# Substitutions in a minibinder against a fungal protein kinase

The target is a non-specific serine/threonine protein kinase from Agaricomycetidae.

Target sequence: MAGSHLTSLSSPSAHSWPVAKQLFEAVDFMHQHGVAHLDLKPSNILLPDDGGRLSIIDFNKSVRVKGTETMFRGTVGTTGYLAPEVAAGQGLYSAIRADLWSCGKTLEELCSLCIPSRDCNALLEIARELMNEDPKQRPMMSDVLKRLAYYKVDANTGPGYFR

Starting binder sequence: MKKFLNKKLPDRFFAIVVYLAYQRRIIGLSDEEIKRLLKAYTKNGINEEEVLELFEEIIEEEER

Backbone model:
């Protein structure tokens, strides 16, 4: 009950990395268990006031999928967060890959509110990759999570890493 | 492949159950809270026993 939508976050720079990681974890779990949300956007993400983990809401558009090859037709979701292949309205699309775009757009908006930092820039690069015009080039959430884990290991192991 | 994909629930309720299984893993909700939430989401025409069975199948799959 007590919580805020992602769009109303008052200190986004301090929260961008944990929020992004939690979003990716939730979406990865859903994709691994045969669910694509199809309406991911900041207003469908709640952050509890007490600093607990975020919640994704509004599963009215969600679909069951066997994997990235399960295809759908028809425009579903919210203008501004639709993958280009969904917004076009005439072809087949992968619901999982459409979710990846919407995650990327959500992440981009989260990071647009941040003071520039190494962490925020890394998240923006991930958002850009998730918003690849070619759906097949978007990284899966499991790959994104591996990159976040690797990124934090590099940042924590000290200055001087050239990566 | 995953047997729970064949459940005869509408997709939105299937998605809610999957997401609650995620929250069980991450937040550690009690069995009573899970049942209350599933009941609240599924009260209009959904077989509560089938929903709980799906939830348990997802949890068991994650623990293997």
């Amino acid at each position: 009950m007590a919580g805020s939508h992602l769009t109303s976050l008052s200190s986004p720079s301090a929260h961008s990395w944990p929020v992004a990681k939690q979003l990716f974890e939730a979406v990865d779990f859903m994709h691994q268990h045969g669910v694509a949300h199809l309406d991911l956007k900041p207003s469908n993400i709640l952050l509890p006031d007490d600093g607990g983990r975020l919640s994704i809401i509004d599963f009215n558009k969600s679909v069951r999928v066997k994997g990235t090859e399960t295809m759908f037709r028809g425009t579903v979701g919210t203008t501004g967060y639709l993958a280009p292949e969904v917004a076009a309205g005439q072809g087949l699309y992968s619901a999982i890959r459409a979710d990846l775009w919407s995650c990327g757009k959500t992440l981009e908006e989260l990071c647009s509110l941040c003071i520039p930092s190494r962490d925020c820039n890394a998240l923006l690069e991930i958002a850009r990759e998730l918003m690849n015009e070619d759906p097949k080039q978007r990284p899966m959430m499991s790959d994104v999570l591996k990159r976040l884990a690797y990124y934090k290991v590099d940042a924590n192991t000290g200055p001087g890493y050239f990566r | 492949m995953k047997k729970f994909l064949n459940k005869k629930l509408p997709d939105r309720f299937f998605a809610i159950v999957v997401y609650l299984a995620y929250q069980r893993r991450i937040i550690g909700l009690s069995d009573e809270e899970i049942k209350r939430l599933l009941k609240a989401y599924t009260k209009n025409g959904i077989n509560e026993e089938e929903v709980l069975e799906l939830f348990e199948e997802i949890i068991e799959e994650e623990e293997r």

All structures and binding outcomes here are computed predictions, not measurements.

## Design 1

Problem: What happens on changing binder aspartate 11 to glutamate and tyrosine 19 to glutamate, both in helix 2?

Solution: Predicted affinity decreases sharply, and the binder cannot be placed reliably. Tyr19 originally lies against target Met30, Ser55, Ile56 and Phe59, a largely nonpolar patch that probably resists a charge. Asp11's salt bridge to target Arg64 is also at stake, so blame cannot be assigned.

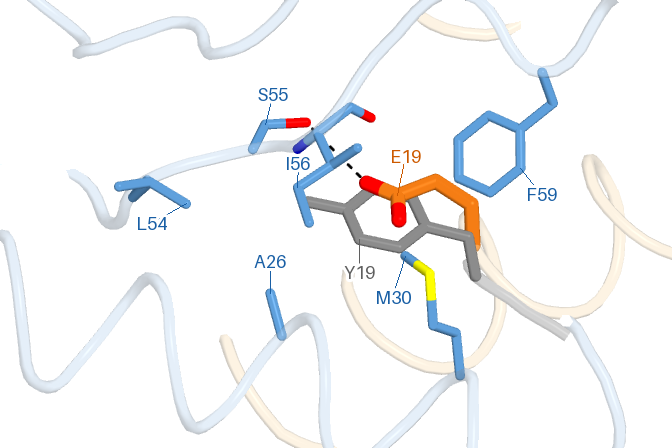
Tyrosine 19 to glutamate, old side chain gray and new orange, with target residues including Met30, Ile56 and Phe59 in blue. Here and below, any dashes link polar atoms that lie close in one sampled model; the description keeps to bonds found in a majority of the models.

## Design 2

Problem: How does the binder fare with lysine 2 to leucine in helix 1 and tyrosine 22 to glutamate in helix 2?

Solution: The pair is strongly disfavored by the calculation. Position 2 loses its hydrogen bond to the target Gln32 backbone. Glu22 forms a salt bridge with target Arg53 and still meets Phe29, but leaves Glu25 and Ala26. Either substitution could be responsible.

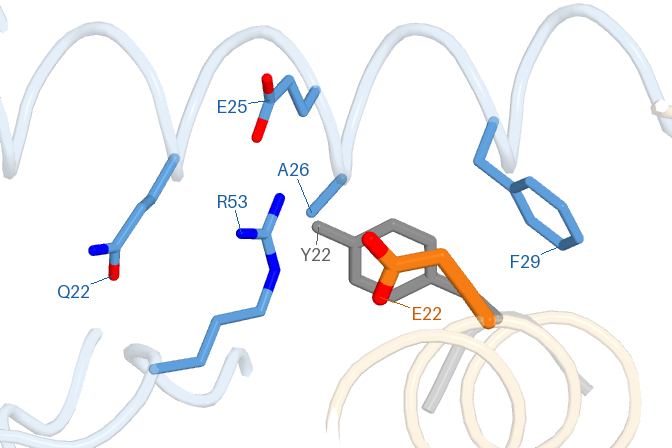
Tyrosine 22 to glutamate, with target Glu25, Ala26, Phe29 and Arg53.

## Design 3

Problem: What does binder tyrosine 22 to arginine do?

Solution: It underperforms in silico. Arg22 keeps contact with target Ala26 and Phe29, but loses Glu25 and approaches the positive Arg53. Charge repulsion and the missing aromatic ring are plausible costs.

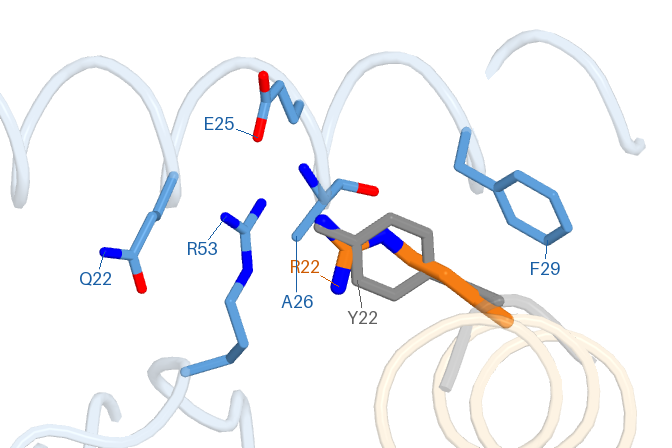
Tyrosine 22 to arginine, with target Ala26, Phe29 and Arg53.

## Design 4

Problem: What follows from binder tyrosine 19 to phenylalanine?

Solution: The substitution is predicted to be neutral and is not kept. Removing the hydroxyl breaks a hydrogen bond to the target Ile56 backbone, while the ring retains its neighbors. This suggests that the ring supplies most of the residue's value.

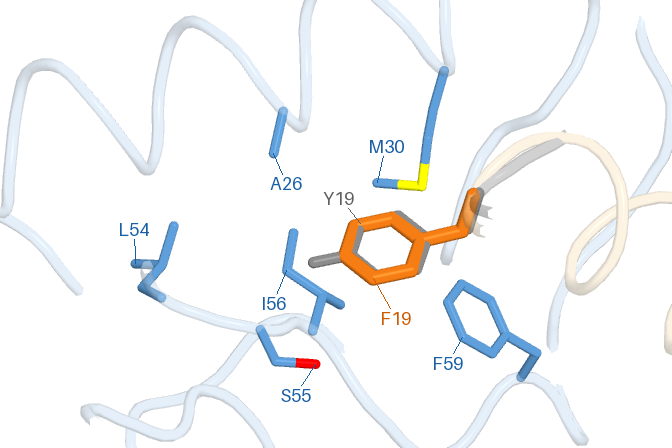
Tyrosine 19 to phenylalanine, with target Met30, Ile56 and Phe59.

## Design 5

Problem: How does binder tyrosine 22 to glutamate fare alone?

Solution: Predicted affinity decreases, though less than in design 2. The salt bridge to target Arg53 forms, but contact with Glu25 goes, as does binder Gln23's hydrogen bond to target Ser55. With both charges disfavored, losing the ring is the likelier cause.

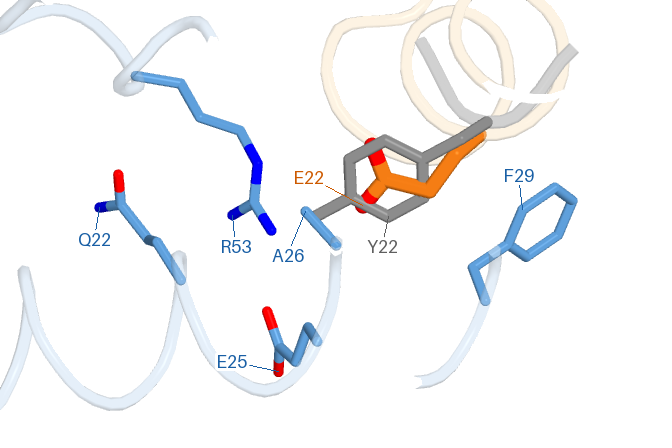
Tyrosine 22 to glutamate, with target Glu25, Phe29 and Arg53.

## Design 6

Problem: What is the effect of alanine 21 to tryptophan in binder helix 2?

Solution: It is predicted to be deleterious. Trp21 reaches target His33 as well as Phe29, but binder Phe4 and Leu5 lose their hold on target His33 and Arg64, respectively. The bulky ring may displace helix 1.

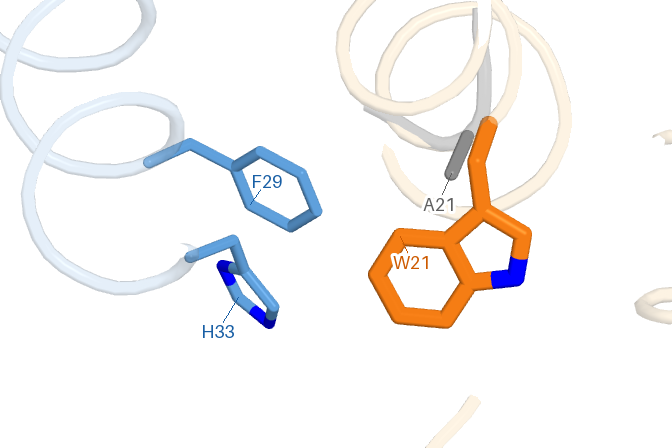
Alanine 21 to tryptophan, with target Phe29 and His33.

## Design 7

Problem: What results from phenylalanine 14 to alanine with glutamine 23 to glutamate, both in binder helix 2?

Solution: The design underperforms in silico. Ala14 still touches target Arg64 but no longer Val35, whereas Glu23 preserves the hydrogen bond to target Ser55. Lost hydrophobic contact is a reasonable explanation, though neither substitution is tested alone.

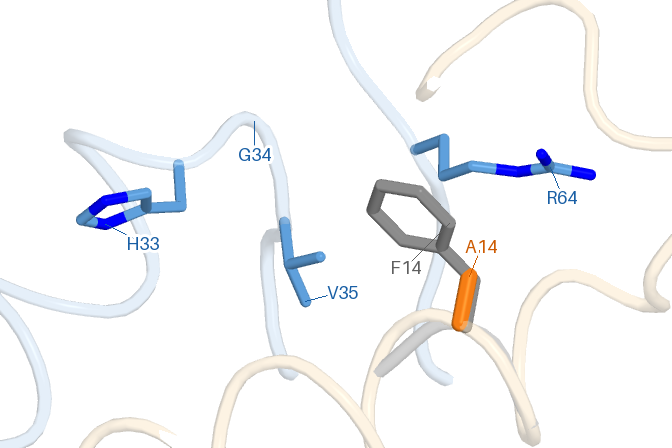
Phenylalanine 14 to alanine, with target Val35 and Arg64.

## Design 8

Problem: How does the binder respond to asparagine 6 to tryptophan in helix 1 and arginine 12 to leucine in helix 2?

Solution: Predicted affinity decreases greatly. Position 12 trades target Asn60 for Phe59. Trp6 gains a backbone hydrogen bond to target Arg64 while binder Leu5 loses its own, suggesting a shifted helix 1. The substitutions' effects cannot be separated.

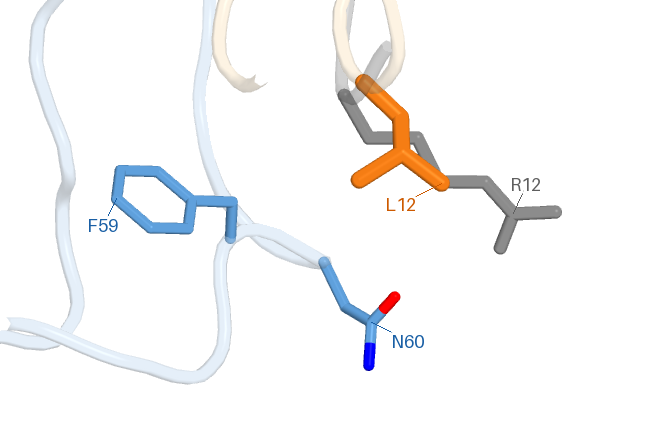
Arginine 12 to leucine, with target Phe59 and Asn60.

## Design 9

Problem: What does leucine 38 to methionine do in binder helix 3?

Solution: It is predicted to be beneficial, and Met38 joins the parent sequence. Neither side chain contacts the target consistently. Elsewhere, binder Ile26 moves from target Arg53 to Phe29, and binder Gln23 releases target Ser55. The contacts do not clearly explain the gain.

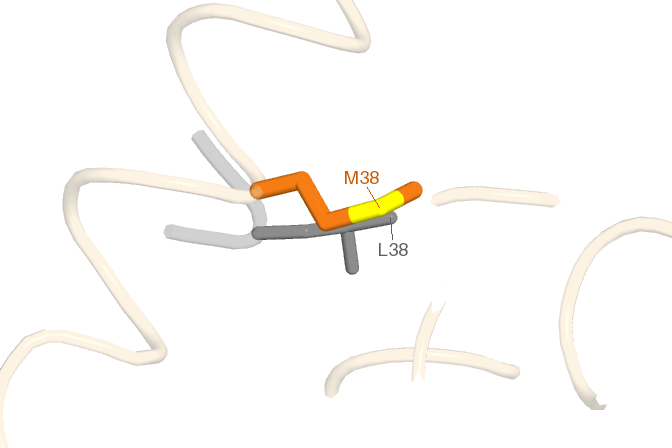
Leucine 38 to methionine, with no target residue near enough to show.

## Design 10

Problem: What happens with leucine 5 to glutamine in binder helix 1?

Solution: It is disfavored by the calculation. Gln5 keeps the contact and backbone hydrogen bond with target Arg64, but binder Phe4 leaves target His33. Leucine may help position this helix.

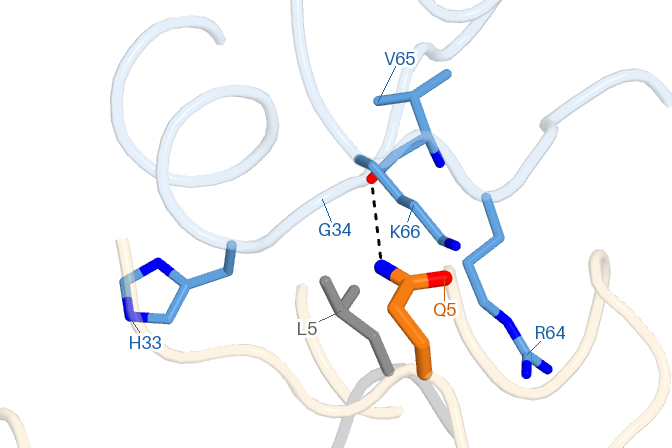
Leucine 5 to glutamine, with target His33 and Arg64.

## Design 11

Problem: How does alanine 15 to valine in binder helix 2 fare?

Solution: Predicted affinity decreases. Val15 keeps target Val35 but exchanges Phe59 for Ser62 and Val63, and binder Asp11 loses its hydrogen bond to the target Arg64 backbone. The branched side chain probably crowds a close-fitting spot.

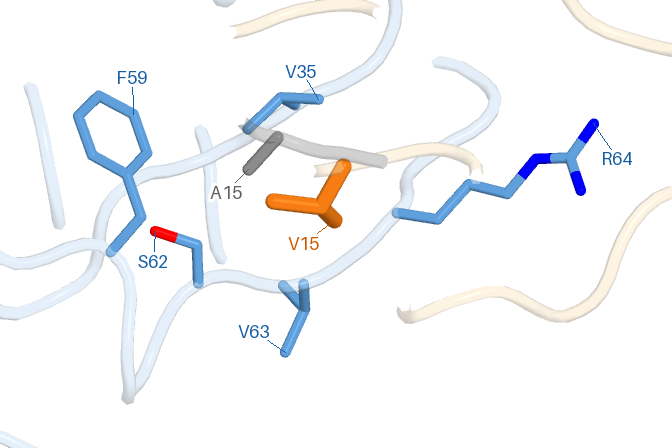
Alanine 15 to valine, with target Val35, Phe59, Ser62 and Val63.

## Design 12

Problem: What follows from binder lysine 2 to arginine?

Solution: Predicted affinity is essentially unchanged, so the parent sequence stands. Lys2 only grazes target Gln32 and His33 here, whereas Arg2 hydrogen-bonds to the Gln32 backbone. Competition from water may make that bond worth little.

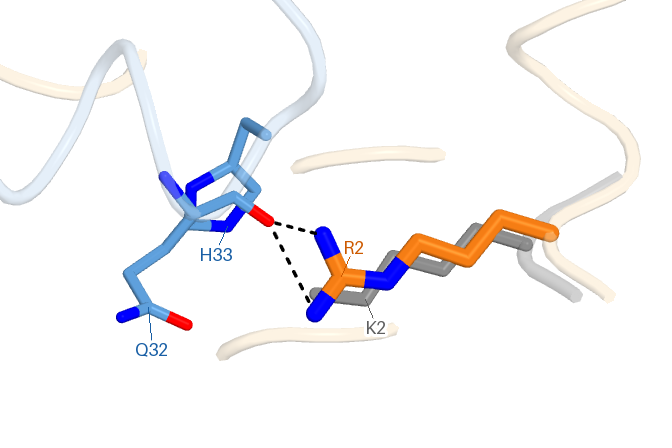
Lysine 2 to arginine, with target Gln32 and His33.

## Design 13

Problem: What results from binder asparagine 6 to histidine with tyrosine 22 to leucine?

Solution: The pair is predicted to be strongly deleterious. His6 gains a backbone hydrogen bond to target Arg64. Leu22 retains target Ala26 and Phe29 but, like arginine and glutamate, misses Glu25. This fits a preference for tyrosine, although His6 may contribute.

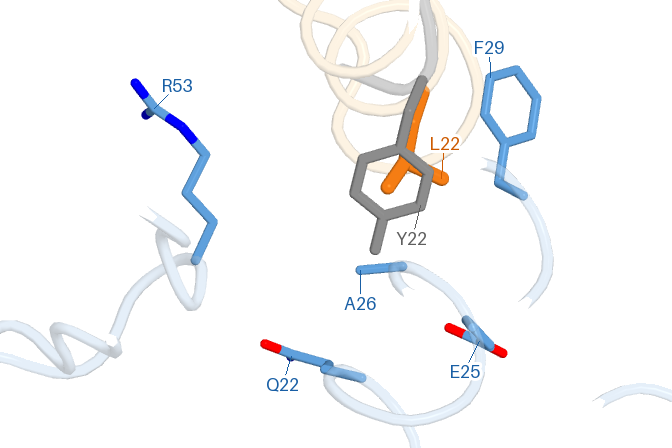
Tyrosine 22 to leucine, with target Glu25, Ala26 and Phe29.

## Design 14

Problem: What does binder lysine 2 to leucine do alone?

Solution: It underperforms the parent sequence in silico. Leu2 settles against target His33, while binder Phe4 loses that contact. A long, positive side chain may suit this position better than a hydrophobic one.

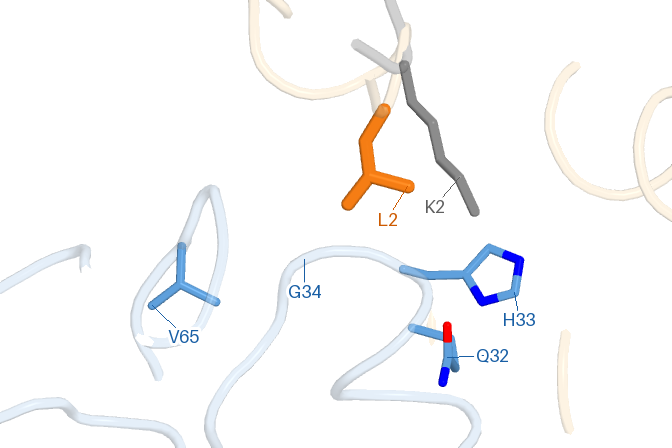
Lysine 2 to leucine, with target Gln32 and His33.

## Design 15

Problem: What is the effect of leucine 9 to threonine, in the loop between binder helices 1 and 2?

Solution: The calculation disfavors it. Thr9 keeps its backbone hydrogen bond to target Arg64, but binder Lys7 loses its own, and binder Phe4 and Leu5 lose packing contacts. Leucine probably braces this segment.

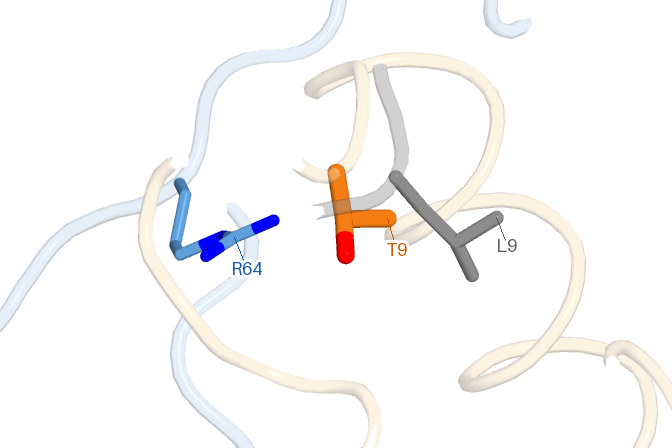
Leucine 9 to threonine, with target Arg64.

## Design 16

Problem: How do valine 18 to isoleucine and alanine 21 to valine fare together in binder helix 2?

Solution: Predicted affinity increases, and both enter the parent sequence. Position 18 still meets target Phe29, Met30, His33 and Val35, and position 21 still meets Phe29. Binder Tyr41 gains a hydrogen bond to the target Ile56 backbone and contact with Phe59, though binder Phe4 and Glu62 lose packing contacts. Slightly larger side chains may fill this hydrophobic surface better, but neither earns separate credit.

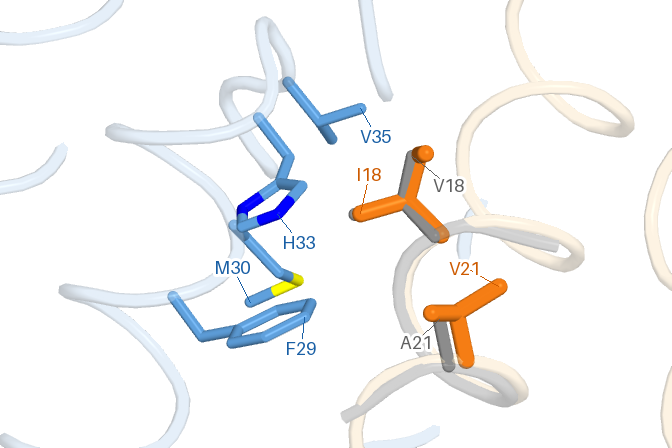
Valine 18 to isoleucine and alanine 21 to valine, with target Phe29, Met30, His33 and Val35.

## Design 17

Problem: What happens with isoleucine 27 to glutamate in binder helix 2?

Solution: It is predicted to be neutral and is not carried forward. Glu27 adds a salt bridge to the existing contact with target Arg53, but sits near the target's negative Glu25. Attraction and repulsion may cancel.

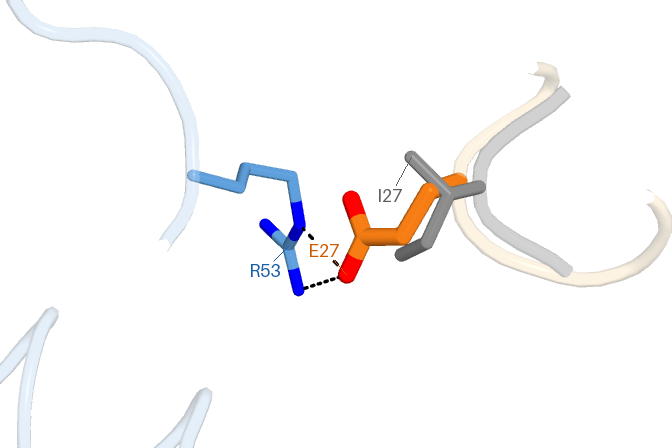
Isoleucine 27 to glutamate, with target Arg53.

## Design 18

Problem: What follows from binder aspartate 11 to glutamate with arginine 12 to glutamate?

Solution: The design underperforms by a wide margin in silico. Position 11 loses its salt bridge to target Arg64, and binder Leu9 loses its backbone hydrogen bond there. Glu12 keeps target Asn60 and adds Phe59. The longer Glu11 may disturb the arrangement around Arg64, though the charge reversal at position 12 could also matter.

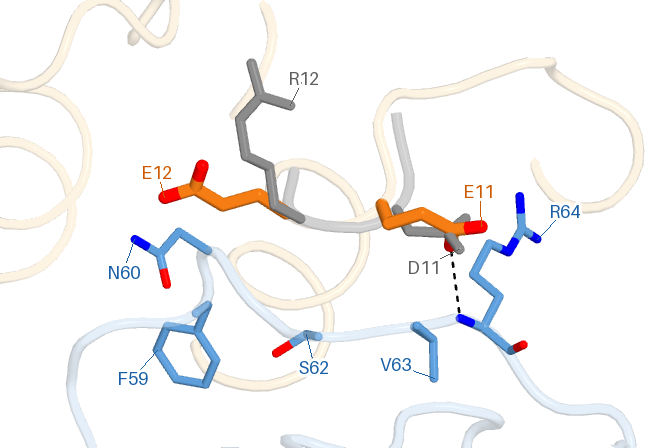
Aspartate 11 to glutamate and arginine 12 to glutamate, with target Phe59, Asn60 and Arg64.

## What the target wants from a binder

The best is design 16, combining leucine 38 to methionine, valine 18 to isoleucine and alanine 21 to valine. It far outperforms the starting binder in silico, and its interface is confidently predicted.

Final binder sequence: MKKFLNKKLPDRFFAIVIYLVYQRRIIGLSDEEIKRLMKAYTKNGINEEEVLELFEEIIEEEER

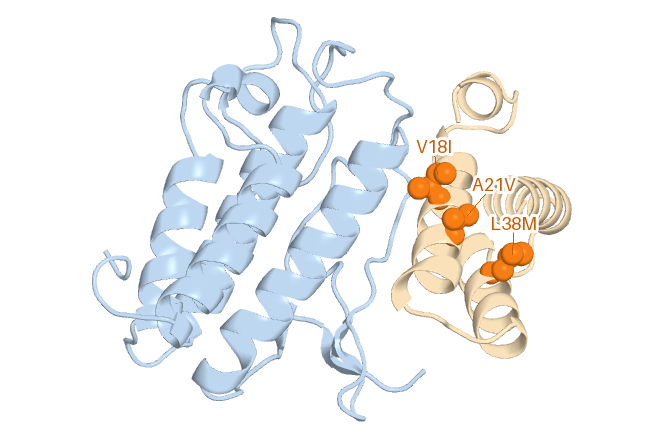
The final complex, target pale blue and binder pale orange, with substituted side chains as orange spheres.

The predictions favor a hydrophobic face on binder helix 2 against target Phe29, Met30, Val35 and Phe59. That means an aromatic ring at 19, tyrosine at 22, probably phenylalanine at 14, a small alanine at 15, and the modestly enlarged pair Ile18 and Val21. Binder Met38 appears to help indirectly.

Around target Arg64, they favor keeping binder Asp11's salt bridge and the backbone hydrogen bonds from positions 5, 7 and 9, with leucines at 5 and 9. Binder position 2 accepts lysine or arginine better than leucine.

They disfavor charge at binder position 22 and probably 19, tryptophan at 21 and valine at 15. An added hydrogen bond or salt bridge does not by itself ensure higher predicted affinity.